# Mutating an antibody Fv against the copper chaperone CopZ

The target was CopZ from Acidobacteriota, a copper chaperone, and the sequence used may cover just one domain.

Target sequence: MPLKSLEIVGMSCGHCVKAVTMALQDLPGVDVKDVKVGQALIDADDHVVTTAELTAAIEEAGFTLASVRAA

Starting Fv: VH: EVQLVESGGGLVQPGRSLRLSCAASGFTFSGYNMNWVRQAPGKGLEWVSGINRNGNITSYADSVQGRFTISRDNGKNSLYLQMNSLRAEDTALYFCAKQVLYRNGGSALDVWGQGTMVTVSS VL: QSELTQPRSVSGSPGQSVTISCTGSSSNIGSGKYVHWYQQHPGKAPKLLISGNSNRPSGVPDRFSGSKSGNTASLTISGLQAEDEADYYCQSRDYSKGTSVFGTGTDVTVL

Co-folded model of the target and the binder:
């Protein structure tokens, strides 16, 4: 699965890391590798998970997905 | 048919331990996050613990943190709850539940077992 | 410890509509969050009734509808029937704690 870096806007505290982890771990085809303020690192199967689904998960956690880059 | 069957409940004294099991069938167990939910007699539902598909991320309600451990064995299609330092307030029917992500609808618990009763009493 | 607030009980006559509220905070019910509803008949396991605020899973009658406004979700049962007599629970995630949370439960009585 390709490694991806998610740039996340609106994260300001340690609880934000738990929220983002919780939302991302639900997505089929996503293996959460690391989450820190402003960034999440994931393995993602592009045949299973879409950018729209990543965006929706980050919004559910209370934040905004600014970009997805191959890492 | 998707099916979850809990076992391991019983009567135990406070301070003792008990291990619950949940046997899954009719679906690819390793593809789904799993949860434990409990219900004290005559009371409402209380979420207890959750575990992701491969077992490496777990979460717990404050009331059980540090005492209960959720785990899974995907080779045996089984979910577990190790309950240590049991208290009277842990008395409840314990349900195993399958989690499903709905597109633009979040994660819900779509299939539940019948539950296994745990009674903690002197 | 966090829980979503529901009325203890609601009643209605056959054919009437009843509405069950579920009130939380912006961290569990607010904008961008999802609320699910479960029906539980006595002695039975809960059954998923509404997912994602308003979706009816296959097999759920269309007299059940869900909605959300602000920090309050609502379940409406229109055309109330005897078999709707049950307990109803809302459920969401508490993103401030990283946990899942149920409502206090509502006993629906059909008169």
């Amino acid at each position: 699965m390709p490694l991806k870096s998610l740039e996340i806007v609106g994260m300001s505290c340690g609880h934000c890391v738990k929220a983002v982890t919780m939302a991302l771990q639900d997505l089929p085809g996503v293996d959460v590798k690391d989450v820190k303020v402003g960034q999440a690192l994931i393995d993602a199967d592009d045949h299973v998970v879409t950018t729209a689904e990543l965006t929706a998960a980050i919004e559910e956690a209370g934040f905004t997905l600014a970009s997805v880059r191959a890492a | 048919e998707v099916q979850l069957v809990e076992s391991g409940g019983g009567l135990v004294q406070p301070g003792r331990s008990l291990r619950l099991s949940c046997a899954a069938s009719g679906f690819t167990f390793s593809g789904y996050n799993m949860n434990w939910v409990r219900q004290a007699p005559g009371k409402g539902l209380e979420w207890v613990s959750g575990i992701n598909r491969n077992g490496n991320i777990t979460s717990y309600a404050d009331s059980v943190q540090g005492r209960f451990t959720i785990s899974r064995d995907n080779g045996k299609n089984s979910l577990y709850l190790q309950m240590n330092s049991l208290r009277a307030e842990d008395t409840a029917l314990y349900f195993c539940a399958k989690q499903v992500l709905y597109r633009n609808g979040g994660s819900a618990l779509d299939v539940w077992g019948q539950g296994t009763m745990v009674t903690v009493s002197s | 410890q966090s829980e979503l607030t529901q009325p203890r009980s609601v009643s209605g006559s056959p054919g009437q509509s009843v509405t069950i509220s579920c009130t939380g905070s912006s961290s569990n019910i607010g904008s961008g969050k999802y609320v699910h509803w479960y029906q539980q008949h006595p002695g039975k396991a809960p059954k998923l009734l509404i997912s994602g605020n308003s979706n009816r899973p296959s097999g759920v009658p269309d007299r059940f509808s869900g909605s959300k406004s602000g920090n309050t979700a609502s379940l409406t049962i229109s055309g109330l029937q005897a078999e709707d007599e049950a307990d109803y629970y809302c459920q969401s995630r508490d993103y401030s704690k990283g946990t899942s949370v149920f409502g206090t439960g509502t006993d629906v009585t059909v008169l």

The site was mostly helical, including target His15, Lys18 to Val32, Glu53 and Glu59 to Gly62. It mixed nonpolar residues such as Ala19 and Met22 with acids such as Asp26 and Glu60.

All structures and effects on binding were computed by a predictive model; none was measured. Antibody residues are labelled heavy or light and numbered sequentially along each chain, not by an antibody numbering scheme.

## Round 1: light K33R and R93F

Light K33R in CDR-L1 with light R93F in CDR-L3 ranked far worse than the start and was dropped. Light Lys33 had only grazed target Glu60, but light Arg93 had lain against target Met22 and formed a salt bridge with Asp26. The variant could not be placed reliably. Losing that bridge was a plausible cause, though neither mutation was tested alone.

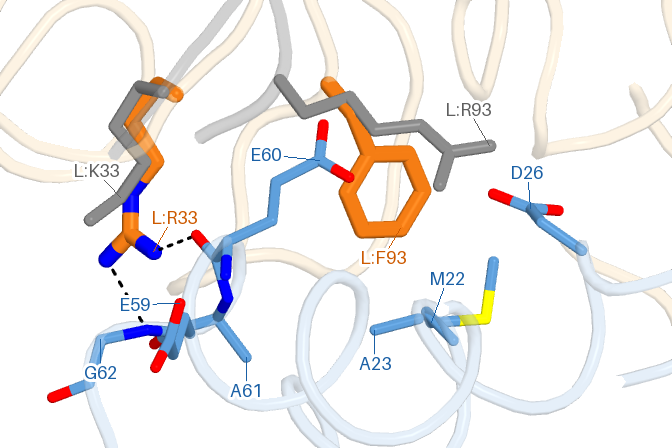
Light K33R and R93F near target Met22, Asp26 and Glu60, with old side chains gray, new ones orange and target residues blue. These views use one predicted model apiece and draw its polar contacts as dashes; the text goes by what most predictions agree on, which may be fewer bonds.

## Round 2: light Y34N

Light Y34N, in CDR-L1, ranked better and gave the new working design. Tyrosine had rested against target Glu60, whereas asparagine hydrogen-bonded to it, so a small amide may have suited this acid. Contacts also shifted elsewhere: heavy Arg53 traded a hydrogen bond to the backbone of target Asp26 for one to that of Val30, heavy Leu101 left target Leu27, and heavy Ser107 lost its bond to target Asp26.

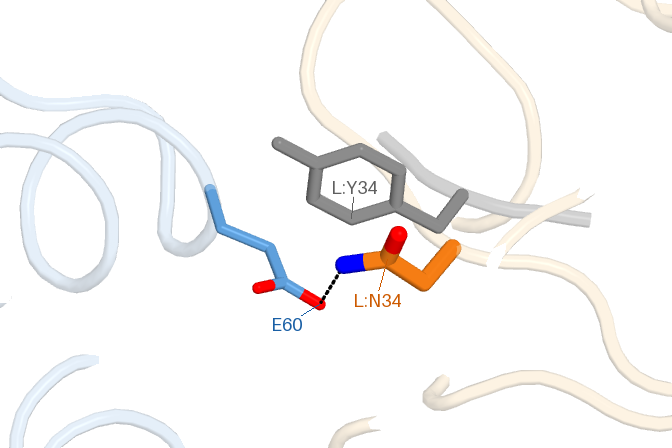
Light Y34N beside target Glu60.

## Round 3: light Y95F and G98A

Together, light Y95F and G98A in CDR-L3 were predicted to be advantageous, and both were kept. Lacking the hydroxyl, light Phe95 gave up a hydrogen bond to target Glu60, but still covered Ala19, Ala23, Glu60 and Ala61 and added Met22. Light Ala98 settled against target Lys18 and Met22, which glycine had hardly reached. Fuller nonpolar contact probably helped, although the credit could not be divided.

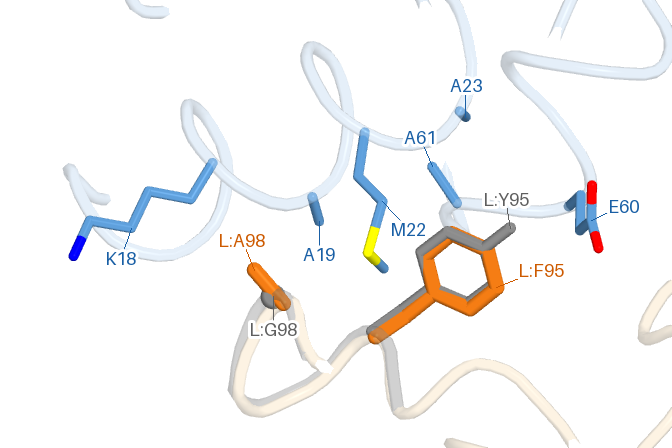
Light Y95F and G98A with target Lys18, Ala19, Met22, Ala23, Glu60 and Ala61.

## Round 4: heavy G31R

Heavy G31R, in CDR-H1, left the ranking about the same and was not adopted. Neither glycine nor arginine made a lasting contact, suggesting that positive charge adds little without a partner on the target.

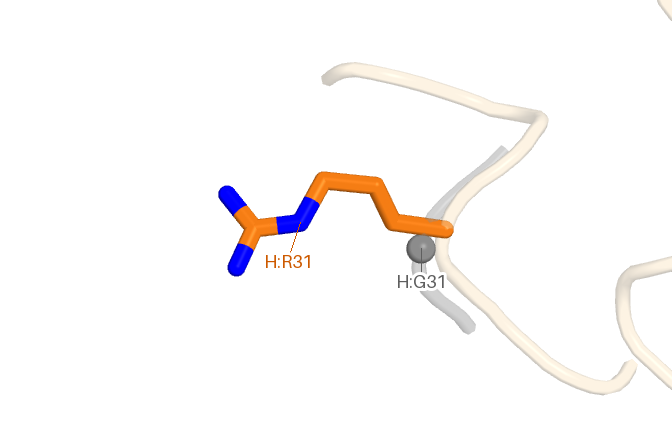
Heavy G31R, with no target residue near enough to draw.

## Round 5: light K97I

Light K97I, in CDR-L3, was predicted to be tolerated, with no gain, and lysine stayed. Its backbone hydrogen bond to target His15 disappeared in the variant, as did the contact between heavy Ile57 and target Gln25. Both seemed dispensable.

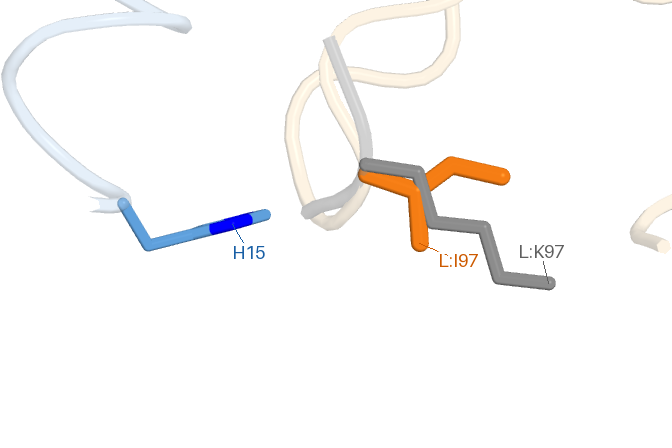
Light K97I near target His15.

## Round 6: heavy N33Q and light D94K

Combining heavy N33Q in CDR-H1 with light D94K in CDR-L3 was predicted to be severely damaging, and the pair was discarded. Heavy Asn33 had hydrogen-bonded to the backbone of target Gln25, while light Asp94 had merely brushed target Met22. No dependable complex emerged. The longer amide may have fitted poorly, or the charge reversal may have disturbed CDR-L3.

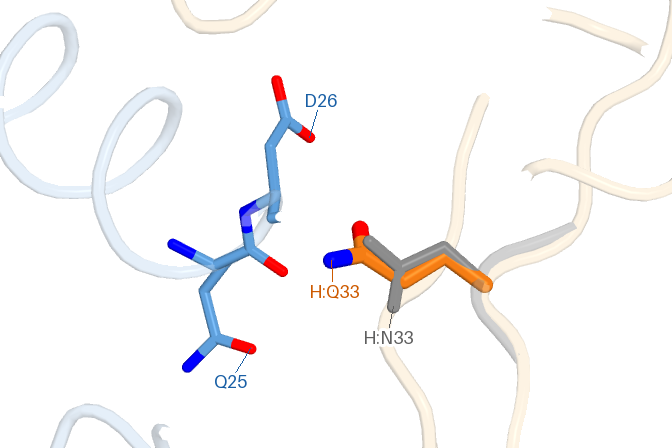
Heavy N33Q laid onto the earlier design's pose, beside target Gln25 and Asp26.

## Round 7: heavy G106Y and light F95I

With heavy G106Y in CDR-H3 and light F95I, the Fv ranked far worse, so the working design stood. Heavy Gly106 had just reached target Asp26, and light Phe95 had spanned the target patch from Ala19 to Ala61. The new arrangement was uncertain. Tyrosine might have crowded the glycine's position, and branched isoleucine might have been a poor substitute for a flat ring.

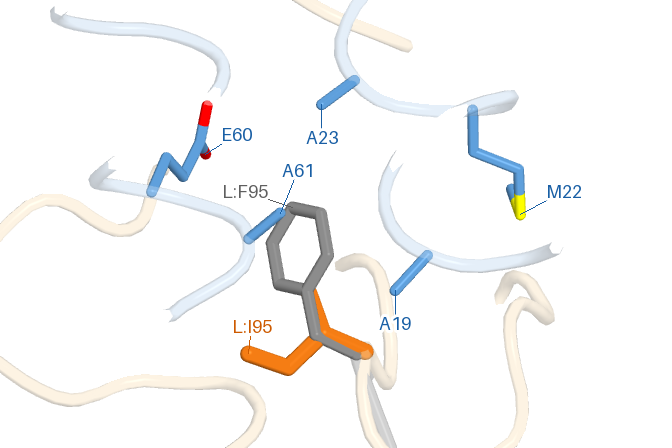
Light F95I with target Ala19, Met22, Ala23, Glu60 and Ala61.

## Round 8: heavy I57M and light R93Y

Heavy I57M in CDR-H2 plus light R93Y ranked much worse and was rejected. Heavy Ile57 had sat against target Thr21 and Gln25, but the variant's placement was too doubtful to show what methionine did. Tyrosine could not supply the charge that light Arg93 offered target Asp26, a possible cause shared with round 1.

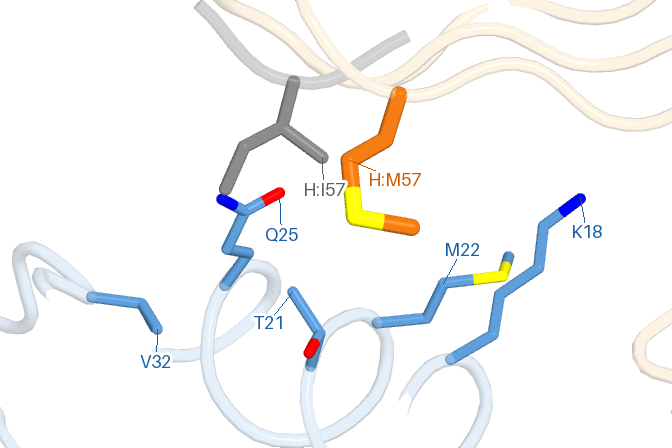
Heavy I57M near target Thr21, Met22 and Gln25.

## Round 9: light R93H and A98W

Light R93H and A98W were predicted to be highly damaging together and were set aside. The Fv found no convincing position. Histidine, short and mostly neutral, probably could not preserve the salt bridge to target Asp26. Tryptophan may also have been too large where light Ala98 met target Lys18 and Met22.

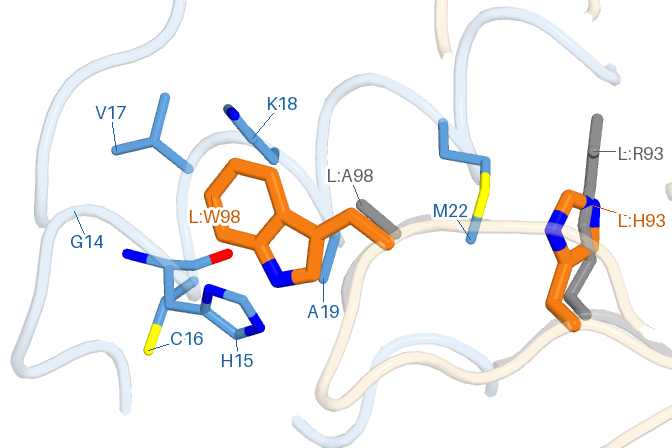
Light R93H and A98W laid onto the earlier design's pose, near target His15, Lys18, Ala19 and Met22.

## Round 10: heavy R103K

Heavy R103K, in CDR-H3, ranked about level with the working design, which kept arginine. Lysine preserved both the packing and the salt bridge with target Glu53, and added a hydrogen bond to the backbone of Val48 without evident benefit. Either long, positive side chain appeared to serve.

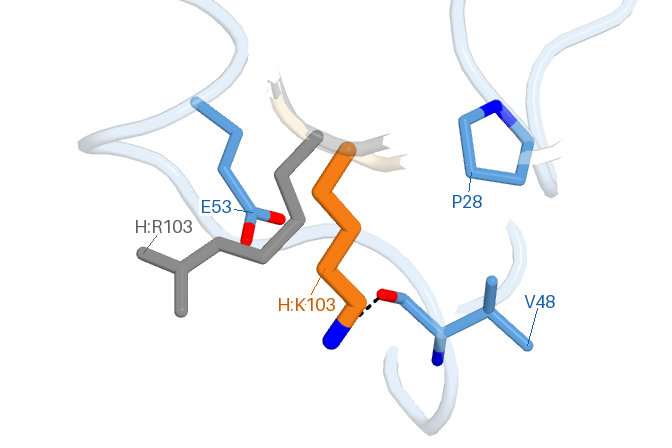
Heavy R103K with target Pro28, Val48 and Glu53.

## Round 11: heavy S107K

On its own, heavy S107K in CDR-H3 ranked far worse, and serine was retained. Serine had made only glancing contact with target Asp26, and with lysine the complex could not be modelled reliably. Although its charge complemented that acid, lysine may have lacked room where heavy Gln99 and light Arg93 already converged.

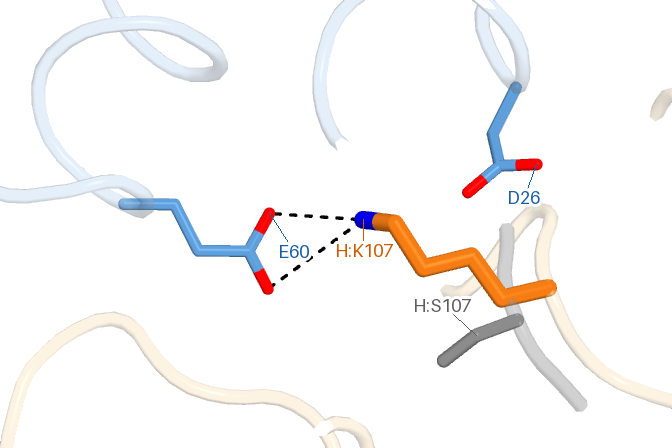
Heavy S107K near target Asp26 and Glu60.

## Round 12: heavy I57P and R103E

Heavy I57P with heavy R103E was predicted to be very damaging and went no further. Proline kept isoleucine's contact with target Gln25 but lost Thr21. Heavy Glu103 lost both the packing and the salt bridge with target Glu53, and the Fv shifted. Repulsion between the acids was a likely contributor, though proline could also have strained CDR-H2.

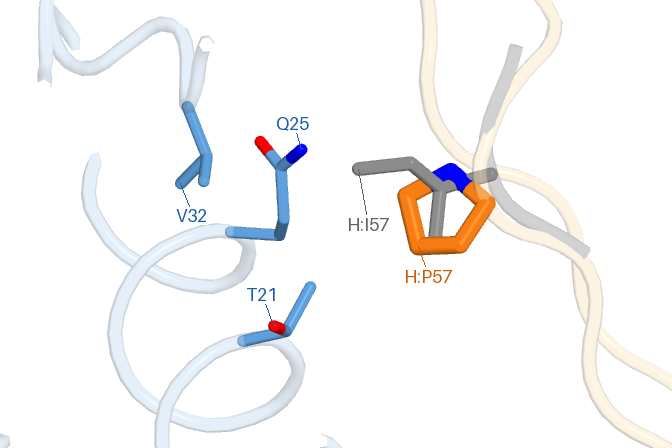
Heavy I57P with target Thr21, Gln25 and Val32.

## Round 13: light S31E and G32H

Light S31E and G32H, in CDR-L1, ranked better and joined the working design. Light Gly32 had scarcely met target Glu60, whereas histidine leaned against neighbouring Glu59. Light position 31 had no stable contact before or after. The histidine's added surface was the more visible explanation, but an indirect effect of the glutamate remained possible.

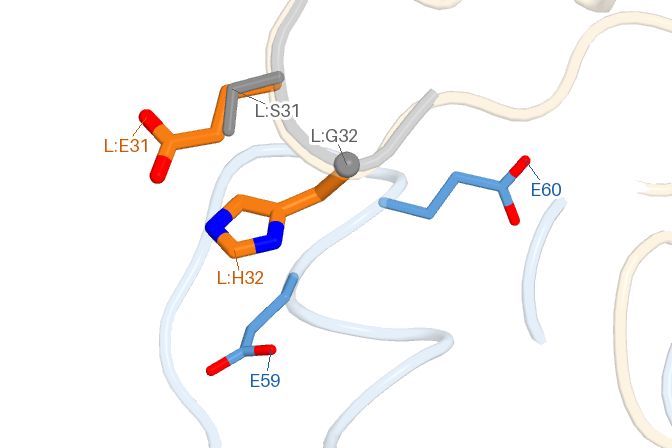
Light S31E and G32H near target Glu59 and Glu60.

## Round 14: heavy N33R and light A98L

The pairing of heavy N33R and light A98L ranked far worse and was not kept. Heavy Arg33 replaced the hydrogen bond to the backbone of target Gln25 with Met22 contact and a salt bridge to Asp26. Light Leu98 reached target His15 and Ala19 as well as Lys18 and Met22. These gains did not explain the fall. Heavy Arg53 did lose its bond to the backbone of target Leu27, hinting that extra bulk disturbed the fit.

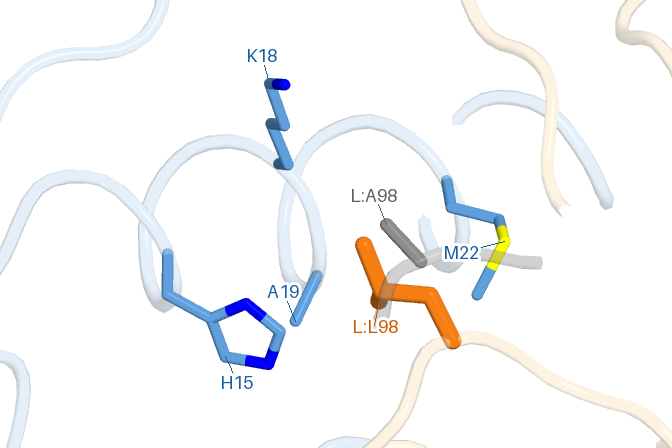
Light A98L with target His15, Lys18, Ala19 and Met22.

## Round 15: light N34Y and F95Y

Restoring two starting residues through light N34Y and F95Y made little difference to the ranking, and the working design stayed unchanged. The hydrogen bond to target Glu60 passed from light position 34 to light Tyr95, while light Tyr34 lay against that acid. Heavy Asn33, Arg53 and Leu101 gained contacts with target Asp26, Gln25 and Leu27 respectively, and heavy Arg103 lost its packing with target Glu53. Any advantage of asparagine and phenylalanine thus seemed to depend on context.

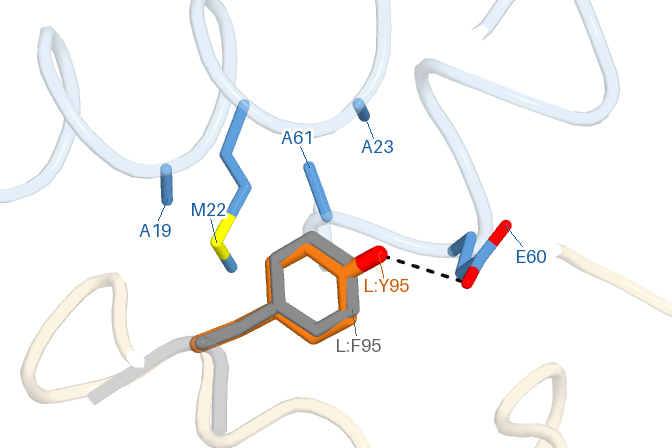
Light F95Y with target Ala19, Met22, Ala23, Glu60 and Ala61.

## Round 16: heavy R53N and light F95I

Heavy R53N in CDR-H2, alongside light F95I, was predicted to be strongly damaging, and neither was retained. Heavy Arg53 had hydrogen-bonded to the backbone of target Leu27 and Val30 and paired with Asp31; the shorter asparagine held none of these. Light Ile95 kept only target Ala61 from the ring's broad footprint. Either loss could have driven the result.

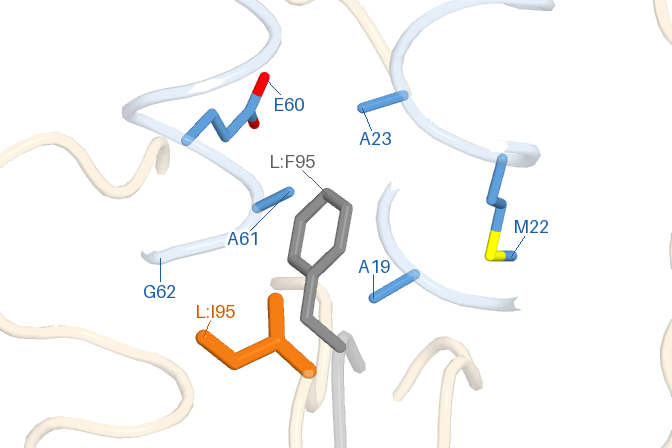
Light F95I near target Ala19, Met22, Glu60, Ala61 and Gly62.

## Round 17: light S96M and T99I

Light S96M and T99I, in CDR-L3, ranked about the same and were left out. Light Met96 hydrogen-bonded through its backbone to target His15, which serine had only skimmed, and light position 99 remained at the fringe of target Met22. As in round 5, a bond to target His15 appeared to count for little.

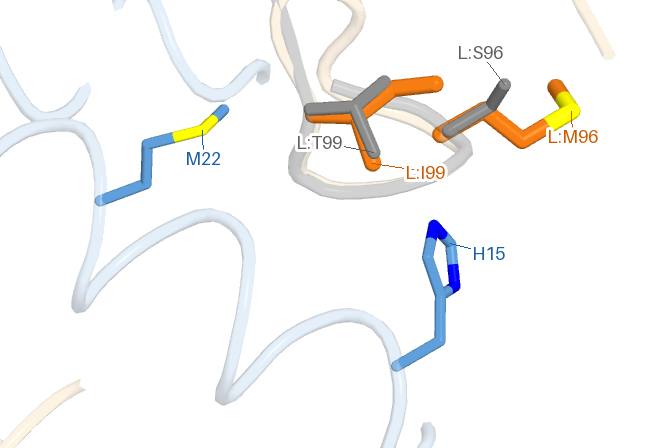
Light S96M and T99I near target His15 and Met22.

## The resulting design

The best design came from round 13 and carried light S31E, G32H, Y34N, Y95F and G98A. It ranked far better than the start, with moderate confidence in its predicted interface.

Final Fv: VH: EVQLVESGGGLVQPGRSLRLSCAASGFTFSGYNMNWVRQAPGKGLEWVSGINRNGNITSYADSVQGRFTISRDNGKNSLYLQMNSLRAEDTALYFCAKQVLYRNGGSALDVWGQGTMVTVSS VL: QSELTQPRSVSGSPGQSVTISCTGSSSNIGEHKNVHWYQQHPGKAPKLLISGNSNRPSGVPDRFSGSKSGNTASLTISGLQAEDEADYYCQSRDFSKATSVFGTGTDVTVL

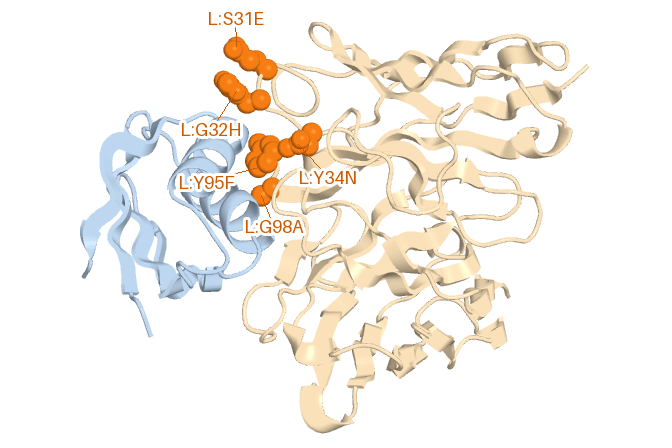
The final complex, with the target pale blue, the Fv pale orange and side chains changed from the start as orange spheres.

## What this target wants from a binder

The predictions favored long, positive side chains facing particular target acids: light Arg93 at Asp26, heavy Arg53 at Asp31 and the nearby backbone, and heavy Arg103 or lysine at Glu53. Every variant removing one of these charges ranked far worse, though each carried a second mutation.

Around target Met22, they favored an aromatic ring at light position 95 and a small alanine at light position 98, with heavy Ile57 covering target Thr21 and Gln25. Amides supplied hydrogen bonds, from heavy Asn33 to the backbone of target Gln25 and from heavy Gln99 to target Asp26. Target Glu60 accepted either light Asn34 or light Tyr95 as a donor, and light His32 extended the interface to target Glu59.

The predictions argued against lysine at heavy position 107. Less certainly, because the evidence came from paired mutations, they also disfavored an acid at heavy 103, isoleucine at light 95, proline or methionine at heavy 57, and larger side chains at heavy 33, heavy 106 or light 98, even when these added contacts.